Scientist: The target is the CS domain of chimpanzee dynein axonemal assembly factor 4: LQVSDYSWQQTKTAVFLSLPLKGVCVRDTDVFCMENYLKVNFPPFLFEAFLYAPIDDESSKAKIGNDTIVFTLYKKEAAMWETLS

The starting nanobody, numbered sequentially like the target, is: EVQLLESGGGEVQPGGSLRLSCAASGFTFSDYSMSWYRQAPGKQREWVSTILTSGWITYAESVKGRFTISRDNAKNTLYLQMSSLRAEDTAVYYCAAVREYREGGEIYLGSKPDYWGQGTLVTVKP

This is the structural model for those sequences.
Amino acid sequence: LQVSDYSWQQTKTAVFLSLPLKGVCVRDTDVFCMENYLKVNFPPFLFEAFLYAPIDDESSKAKIGNDTIVFTLYKKEAAMWETLS
Amino acid sequence: EVQLLESGGGEVQPGGSLRLSCAASGFTFSDYSMSWYRQAPGKQREWVSTILTSGWITYAESVKGRFTISRDNAKNTLYLQMSSLRAEDTAVYYCAAVREYREGGEIYLGSKPDYWGQGTLVTVKP
Repeated sequence: LQVSDYSWQQTKTAVFLSLPLKGVCVRDTDVFCMENYLKVNFPPFLFEAFLYAPIDDESSKAKIGNDTIVFTLYKKEAAMWETLS
Repeated sequence: EVQLLESGGGEVQPGGSLRLSCAASGFTFSDYSMSWYRQAPGKQREWVSTILTSGWITYAESVKGRFTISRDNAKNTLYLQMSSLRAEDTAVYYCAAVREYREGGEIYLGSKPDYWGQGTLVTVKP
């Protein structure tokens, strides 16, 4: 099941992506990230994005809240993105 | 001492199959995400597939449906079953390991491998 009810905001240097977990336990959530790609598995749901531009995945992180994961994705090139993907 | 030792490479006809193995030692295998990468002559190393500590699997689009990654934590071994091989799959295949980090409600997203194997050559004949 593909997820579409995420939200995101940005600065020239960072993307902040909020993903509701829909009651799925945090321990059942898998995250895979590369420079242009983010995939989050929280069965039966899946979030997948082929990012608009490269990020520095080594400095990027996710913070787990009560029913939300918030991603801070640092951009490799400072610029405003037209879309998330 | 950490070691990742790939085997199972060789020559194969187009459409053929090979099974690669990667024997690991010197670290707690079950704590690491395991990946395969490959490097064709004159090309940059590219990611092929990853299996997380949870068992969750992801593939590069170019190999999806043809390659199957698996791991056996009891044998400290990572596998790659390759089928429907094509000339573009010719490369040195590398096993790689990444320690998963999850502290205080934070997940660190970096995927740069902590350890690399020596590689095993796969050649798909024309």

Colleague: All the structures and outcomes we discuss are computed predictions, plausible but not verified by measurement.

Scientist: What does T50L do in the binder's CDR2?

Colleague: It ranks far worse than the start. Thr50 rests against the target's Phe32, and with leucine the binder has no reliable predicted placement. The longer side chain may simply not fit there.

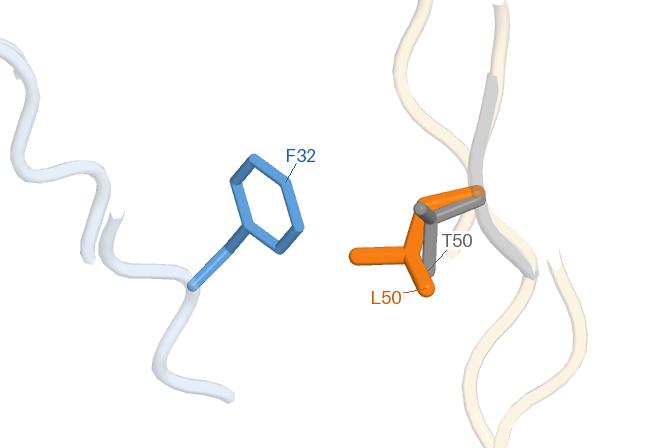
T50L overlaid on the earlier pose near target Phe32, with the old side chain gray, the new one orange and the target blue. Here and below, any dashes link polar atoms that lie close in one sampled model; the discussion ignores those that don't recur across predictions.

Scientist: What about G105E/L109N in CDR3?

Colleague: That also ranks far worse, and the complex becomes uncertain. Gly105 makes a backbone hydrogen bond to target Ile64, while Leu109 nestles among target Cys33, Ser60, Lys61 and Phe71. Polar asparagine probably suits that partly greasy pocket poorly, but either mutation could be responsible.

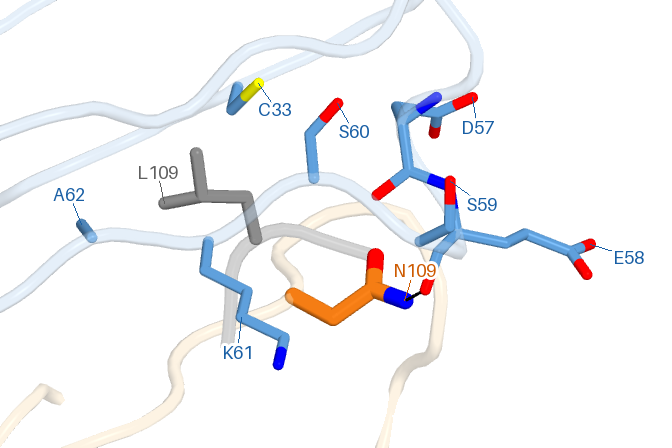
L109N with target residues including Cys33, Ser60 and Lys61.

Scientist: And E106I, in the same loop?

Colleague: It ranks better and becomes the best design so far. Glu106 forms a salt bridge with target Lys61, whereas isoleucine lies against that same lysine. Lysine has a long hydrocarbon stem, and covering it may be worth more here than pairing with its charge.

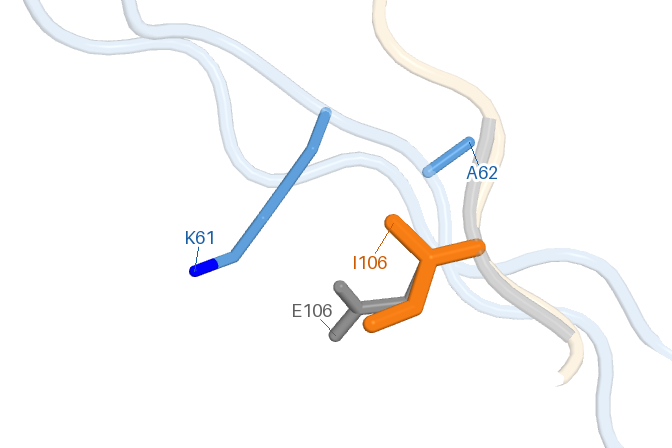
E106I beside target Lys61 and Ala62.

Scientist: Building on that, how does R102F/L109H fare?

Colleague: Far worse, with no dependable binding geometry. In CDR3, Arg102 hydrogen-bonds to the backbone of target Val26 and Thr29, which a phenylalanine side chain cannot do. Histidine also brings a polar ring to Leu109's pocket. Both could plausibly hurt.

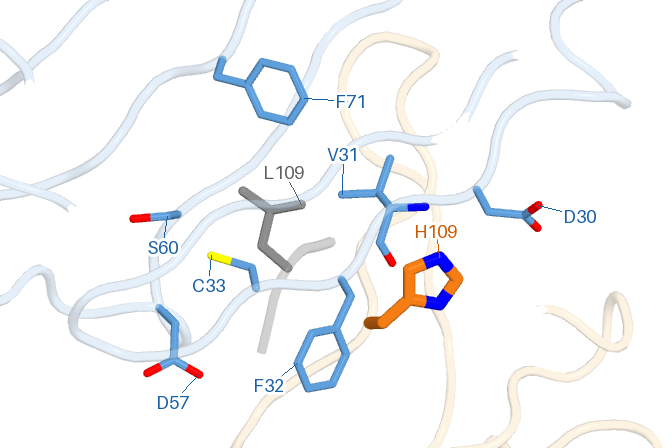
L109H overlaid on the earlier pose, near target Cys33, Ser60 and Phe71.

Scientist: What happens with I57P/T58V in CDR2?

Colleague: The pair ranks better and is carried forward. Position 58 touches target Phe32 before and after, and swapping threonine's hydroxyl for a methyl may suit that aromatic ring. Neither residue at 57 has a lasting target contact, although proline could stiffen the loop. The credit belongs to the pair.

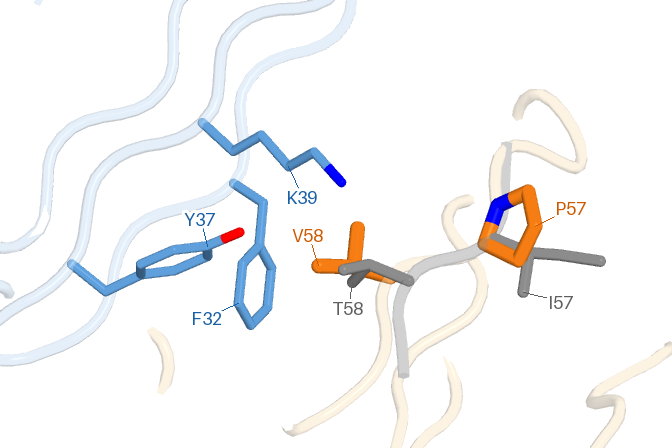
I57P/T58V with target Phe32, Tyr37 and Lys39.

Scientist: How about W56E/L109I?

Colleague: This round ranks far worse, leaving the binder's position unresolved. Trp56 in CDR2 lies across target Asp30, Lys39 and Asn41. Glutamate would remove that broad surface and put a negative charge near Asp30. Isoleucine changes the branching in Leu109's pocket at the same time, so the cause isn't isolated.

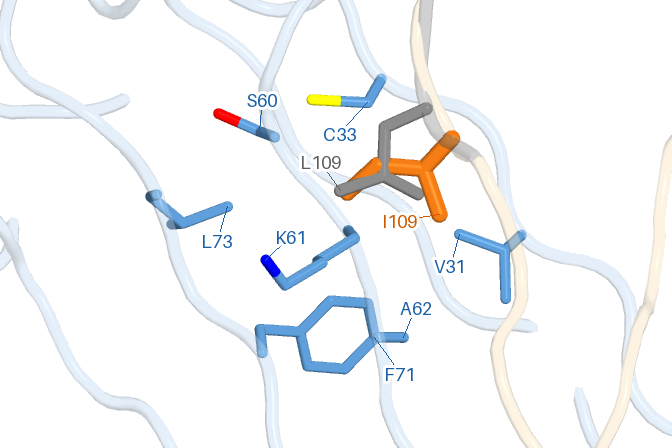
L109I among target residues including Val31, Cys33 and Phe71.

Scientist: What does V98R do, near the start of CDR3?

Colleague: The ranking is about the same, so it isn't kept. Val98 has no consistent target contact, while arginine reaches target Glu58 to form a salt bridge. Binder Trp56 also gains contact with target Phe32. Added contacts evidently don't guarantee a better rank.

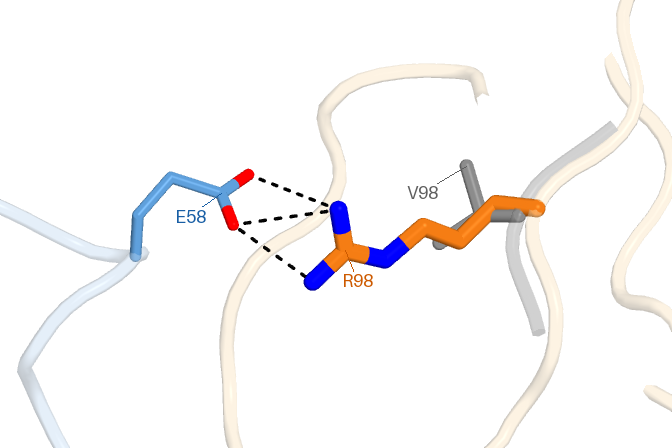
V98R with target Glu58.

Scientist: And S33A in CDR1?

Colleague: Essentially no change. Neither serine nor alanine steadily engages the target, which may be why the hydroxyl matters little. Ser33 stays.

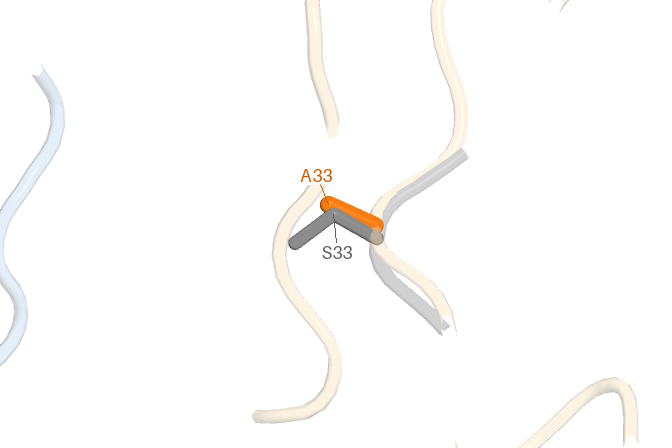
S33A, with no target residue close enough to draw.

Scientist: What about V98R/Y101R, both in CDR3?

Colleague: Together they rank better, giving a new best design so far. Arg98 again pairs with target Glu58, while position 101 has no stable target contact as tyrosine or arginine. Since V98R alone is neutral, Y101R seems to contribute, by itself or in combination. The contacts don't explain how.

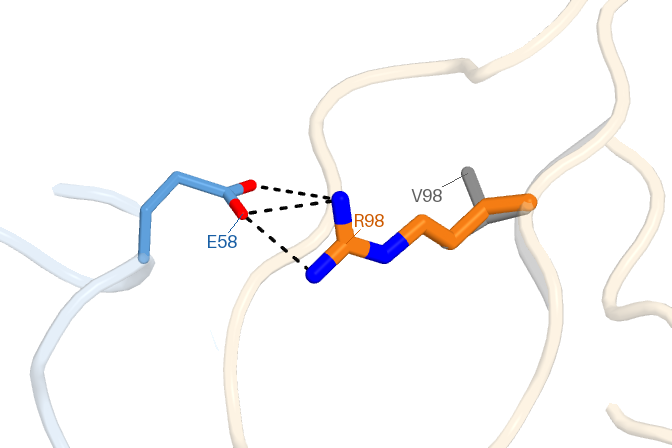
V98R beside target Glu58.

Scientist: With those arginines in place, how does L109I/G110Y do?

Colleague: It ranks worse. Ile109 keeps leucine's pocket neighbors and adds target Val31, but loses the backbone hydrogen bond to target Ser60. Tyr110 leans on target Asp57 and Glu58, giving up glycine's backbone bond to Asp57. Glu58 also loses its salt bridge to binder Arg98 and its hydrogen bonds to the backbone of binder Ser111 and Lys112. The new packing seems a poor trade for that polar network.

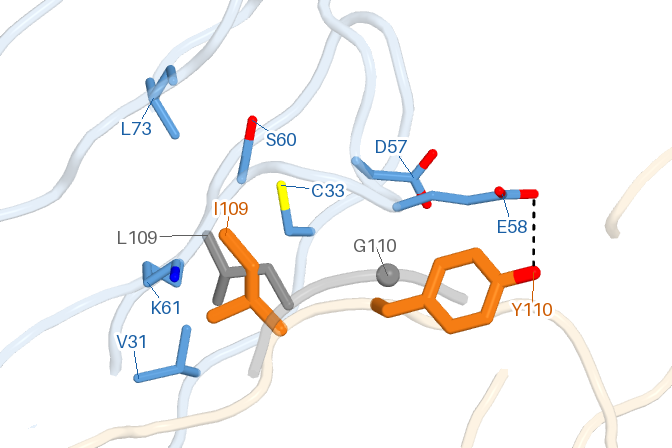
L109I/G110Y with target residues including Val31, Asp57, Glu58 and Ser60.

Scientist: And G105W/G110K?

Colleague: Worse than the best design so far. Both positions keep their backbone bonds, and Trp105 adds packing against target Ile64, as Lys110 does against target Glu58. However, the Arg98 salt bridge goes, along with hydrogen bonds from binder Arg102 to target Val26 and binder Ser111 to target Cys33. Replacing the glycines may shift the loop.

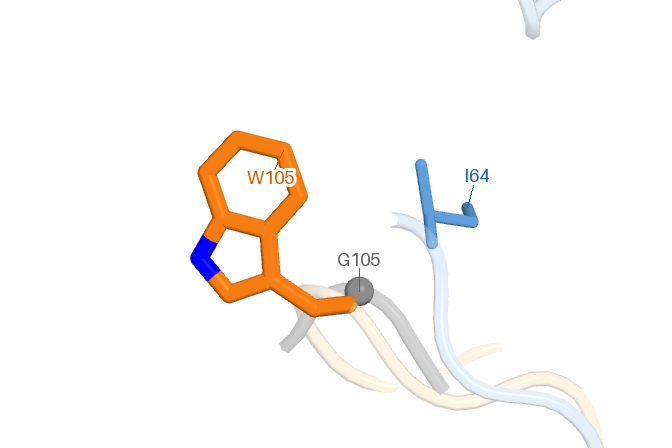
G105W next to target Ile64.

Scientist: What comes of I106W/G110Y?

Colleague: That pair ranks worse too. Trp106 spreads beyond target Lys61 onto Ala62 and Lys63, and binder Ile107 and Ser111 pick up target Val31 and Met34, respectively. But Tyr110 trades the backbone bond to target Asp57 for contact with Glu58. Arg98 loses its salt bridge, and Ser111 its hydrogen bonds to target Cys33 and Glu58. I suspect position 110, though it hasn't changed alone.

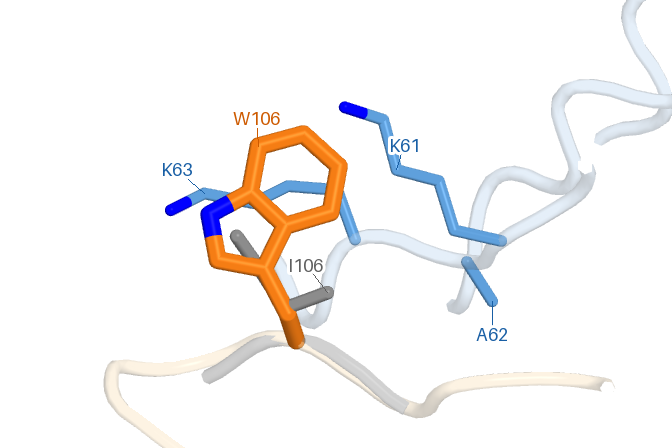
I106W alongside target Lys61, Ala62 and Lys63.

Scientist: How does G110Y/K112H compare?

Colleague: It comes out worse. Lys112 lies against target Glu58 and bonds to it through its backbone, whereas histidine only grazes it. Tyr110 meets Glu58 and this time retains the bond to target Asp57, yet the same Arg98 and Ser111 interactions disappear. Preserving that backbone bond apparently isn't enough.

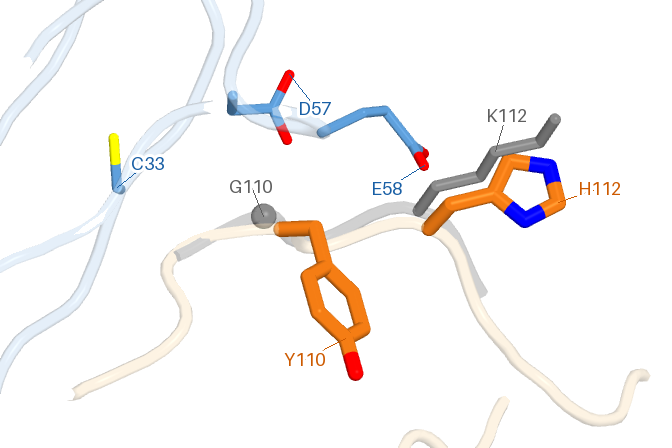
G110Y/K112H with target Cys33, Asp57 and Glu58.

Scientist: What about W56Y/K112Q?

Colleague: It ranks about level and isn't adopted. Tyr56 covers target Asp30, Lys39 and Asn41 as tryptophan does. Gln112 preserves lysine's packing and backbone bond with target Glu58, suggesting that a positive charge at 112 isn't essential.

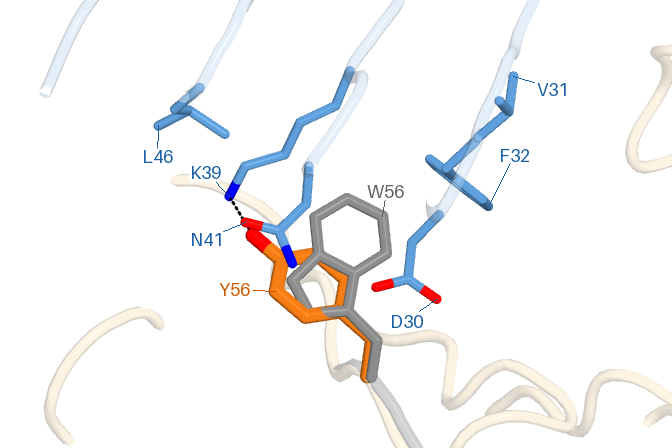
W56Y with target residues including Asp30, Lys39 and Asn41.

Scientist: And G110L by itself?

Colleague: The design ranks worse. Leucine keeps the backbone bond to target Asp57 and touches Glu58, while binder Ile107 gains target Val31. Once more, Arg98 loses its salt bridge and Ser111 its bonds to target Cys33 and Glu58. This isolates position 110: a bulky side chain there probably crowds Glu58 and unsettles the neighboring bonds.

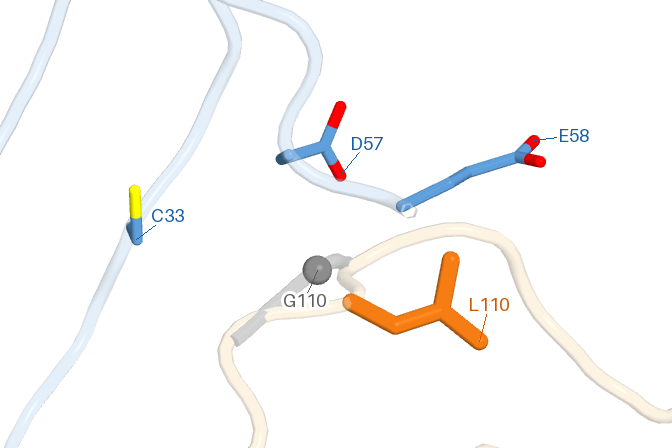
G110L near target Cys33, Asp57 and Glu58.

Scientist: What does W56F do?

Colleague: The rank hardly moves, so tryptophan stays. Phenylalanine maintains the contacts with target Asp30, Lys39 and Asn41, and binder Val58 gains one with target Tyr37. Taken with the tyrosine result, this suggests that an aromatic face matters more than the particular ring.

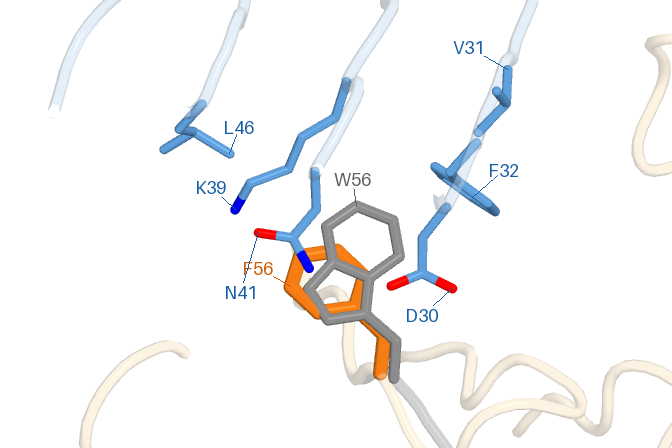
W56F with target residues including Asp30, Lys39 and Asn41.

Scientist: And S33A/T53V, in CDR1 and CDR2?

Colleague: It is roughly a tie, and neither is kept. These binder positions make no persistent target contact before or after, which fits the lack of effect.

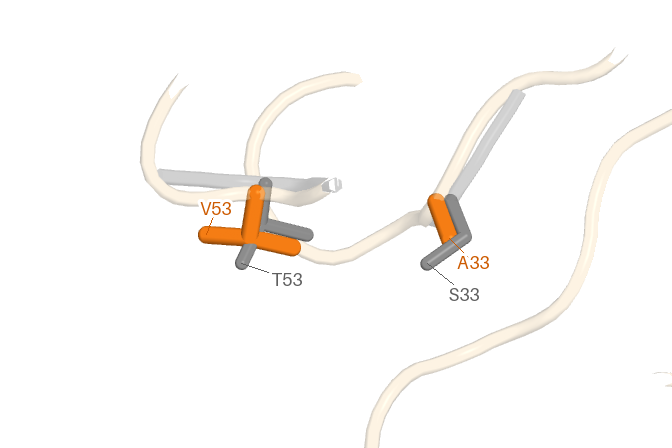
S33A/T53V, with no target residue close enough to draw.

Scientist: Which design is best overall?

Colleague: The one carrying I57P/T58V/V98R/Y101R/E106I. It ranks far better than the start, and its interface is confidently predicted. Its sequence is: EVQLLESGGGEVQPGGSLRLSCAASGFTFSDYSMSWYRQAPGKQREWVSTILTSGWPVYAESVKGRFTISRDNAKNTLYLQMSSLRAEDTAVYYCAARRERREGGIIYLGSKPDYWGQGTLVTVKP

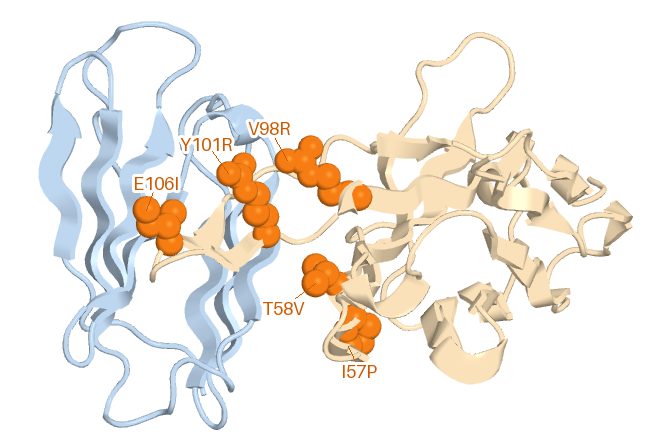
The final complex, with the target pale blue, the binder pale orange and the side chains that differ from the start as orange spheres.

Scientist: So what does this target want from a binder?

Colleague: The predictions favor a CDR3 that pairs backbone to backbone with the target, joining binder Gly105, Ile107, Leu109 and Gly110 to target Ile64, Ala62, Ser60 and Asp57, respectively. Glycine is preferred at 110, apparently leaving room for binder Arg98, Ser111 and Lys112 to engage target Glu58. Isoleucine beats glutamate at 106, against target Lys61, and arginines at 98 and 101 help as a pair. Leucine is the safest choice at 109, by target Cys33 and Phe71, as are glycine at 105 and arginine at 102, though none of these is changed alone.

On the neighboring surface, the favored design has binder Trp47, Thr50 and Val58 around target Phe32, with Pro57 accompanying the valine. It keeps a small side chain at 50 and an aromatic one at 56, over target Asp30, Lys39 and Asn41.

The predictions argue against leucine at 50 and bulk at 110 and, less certainly, against polar residues at 109 or glutamate at 56. Extra packing is not favored when it costs the hydrogen bonds and salt bridge around target Glu58.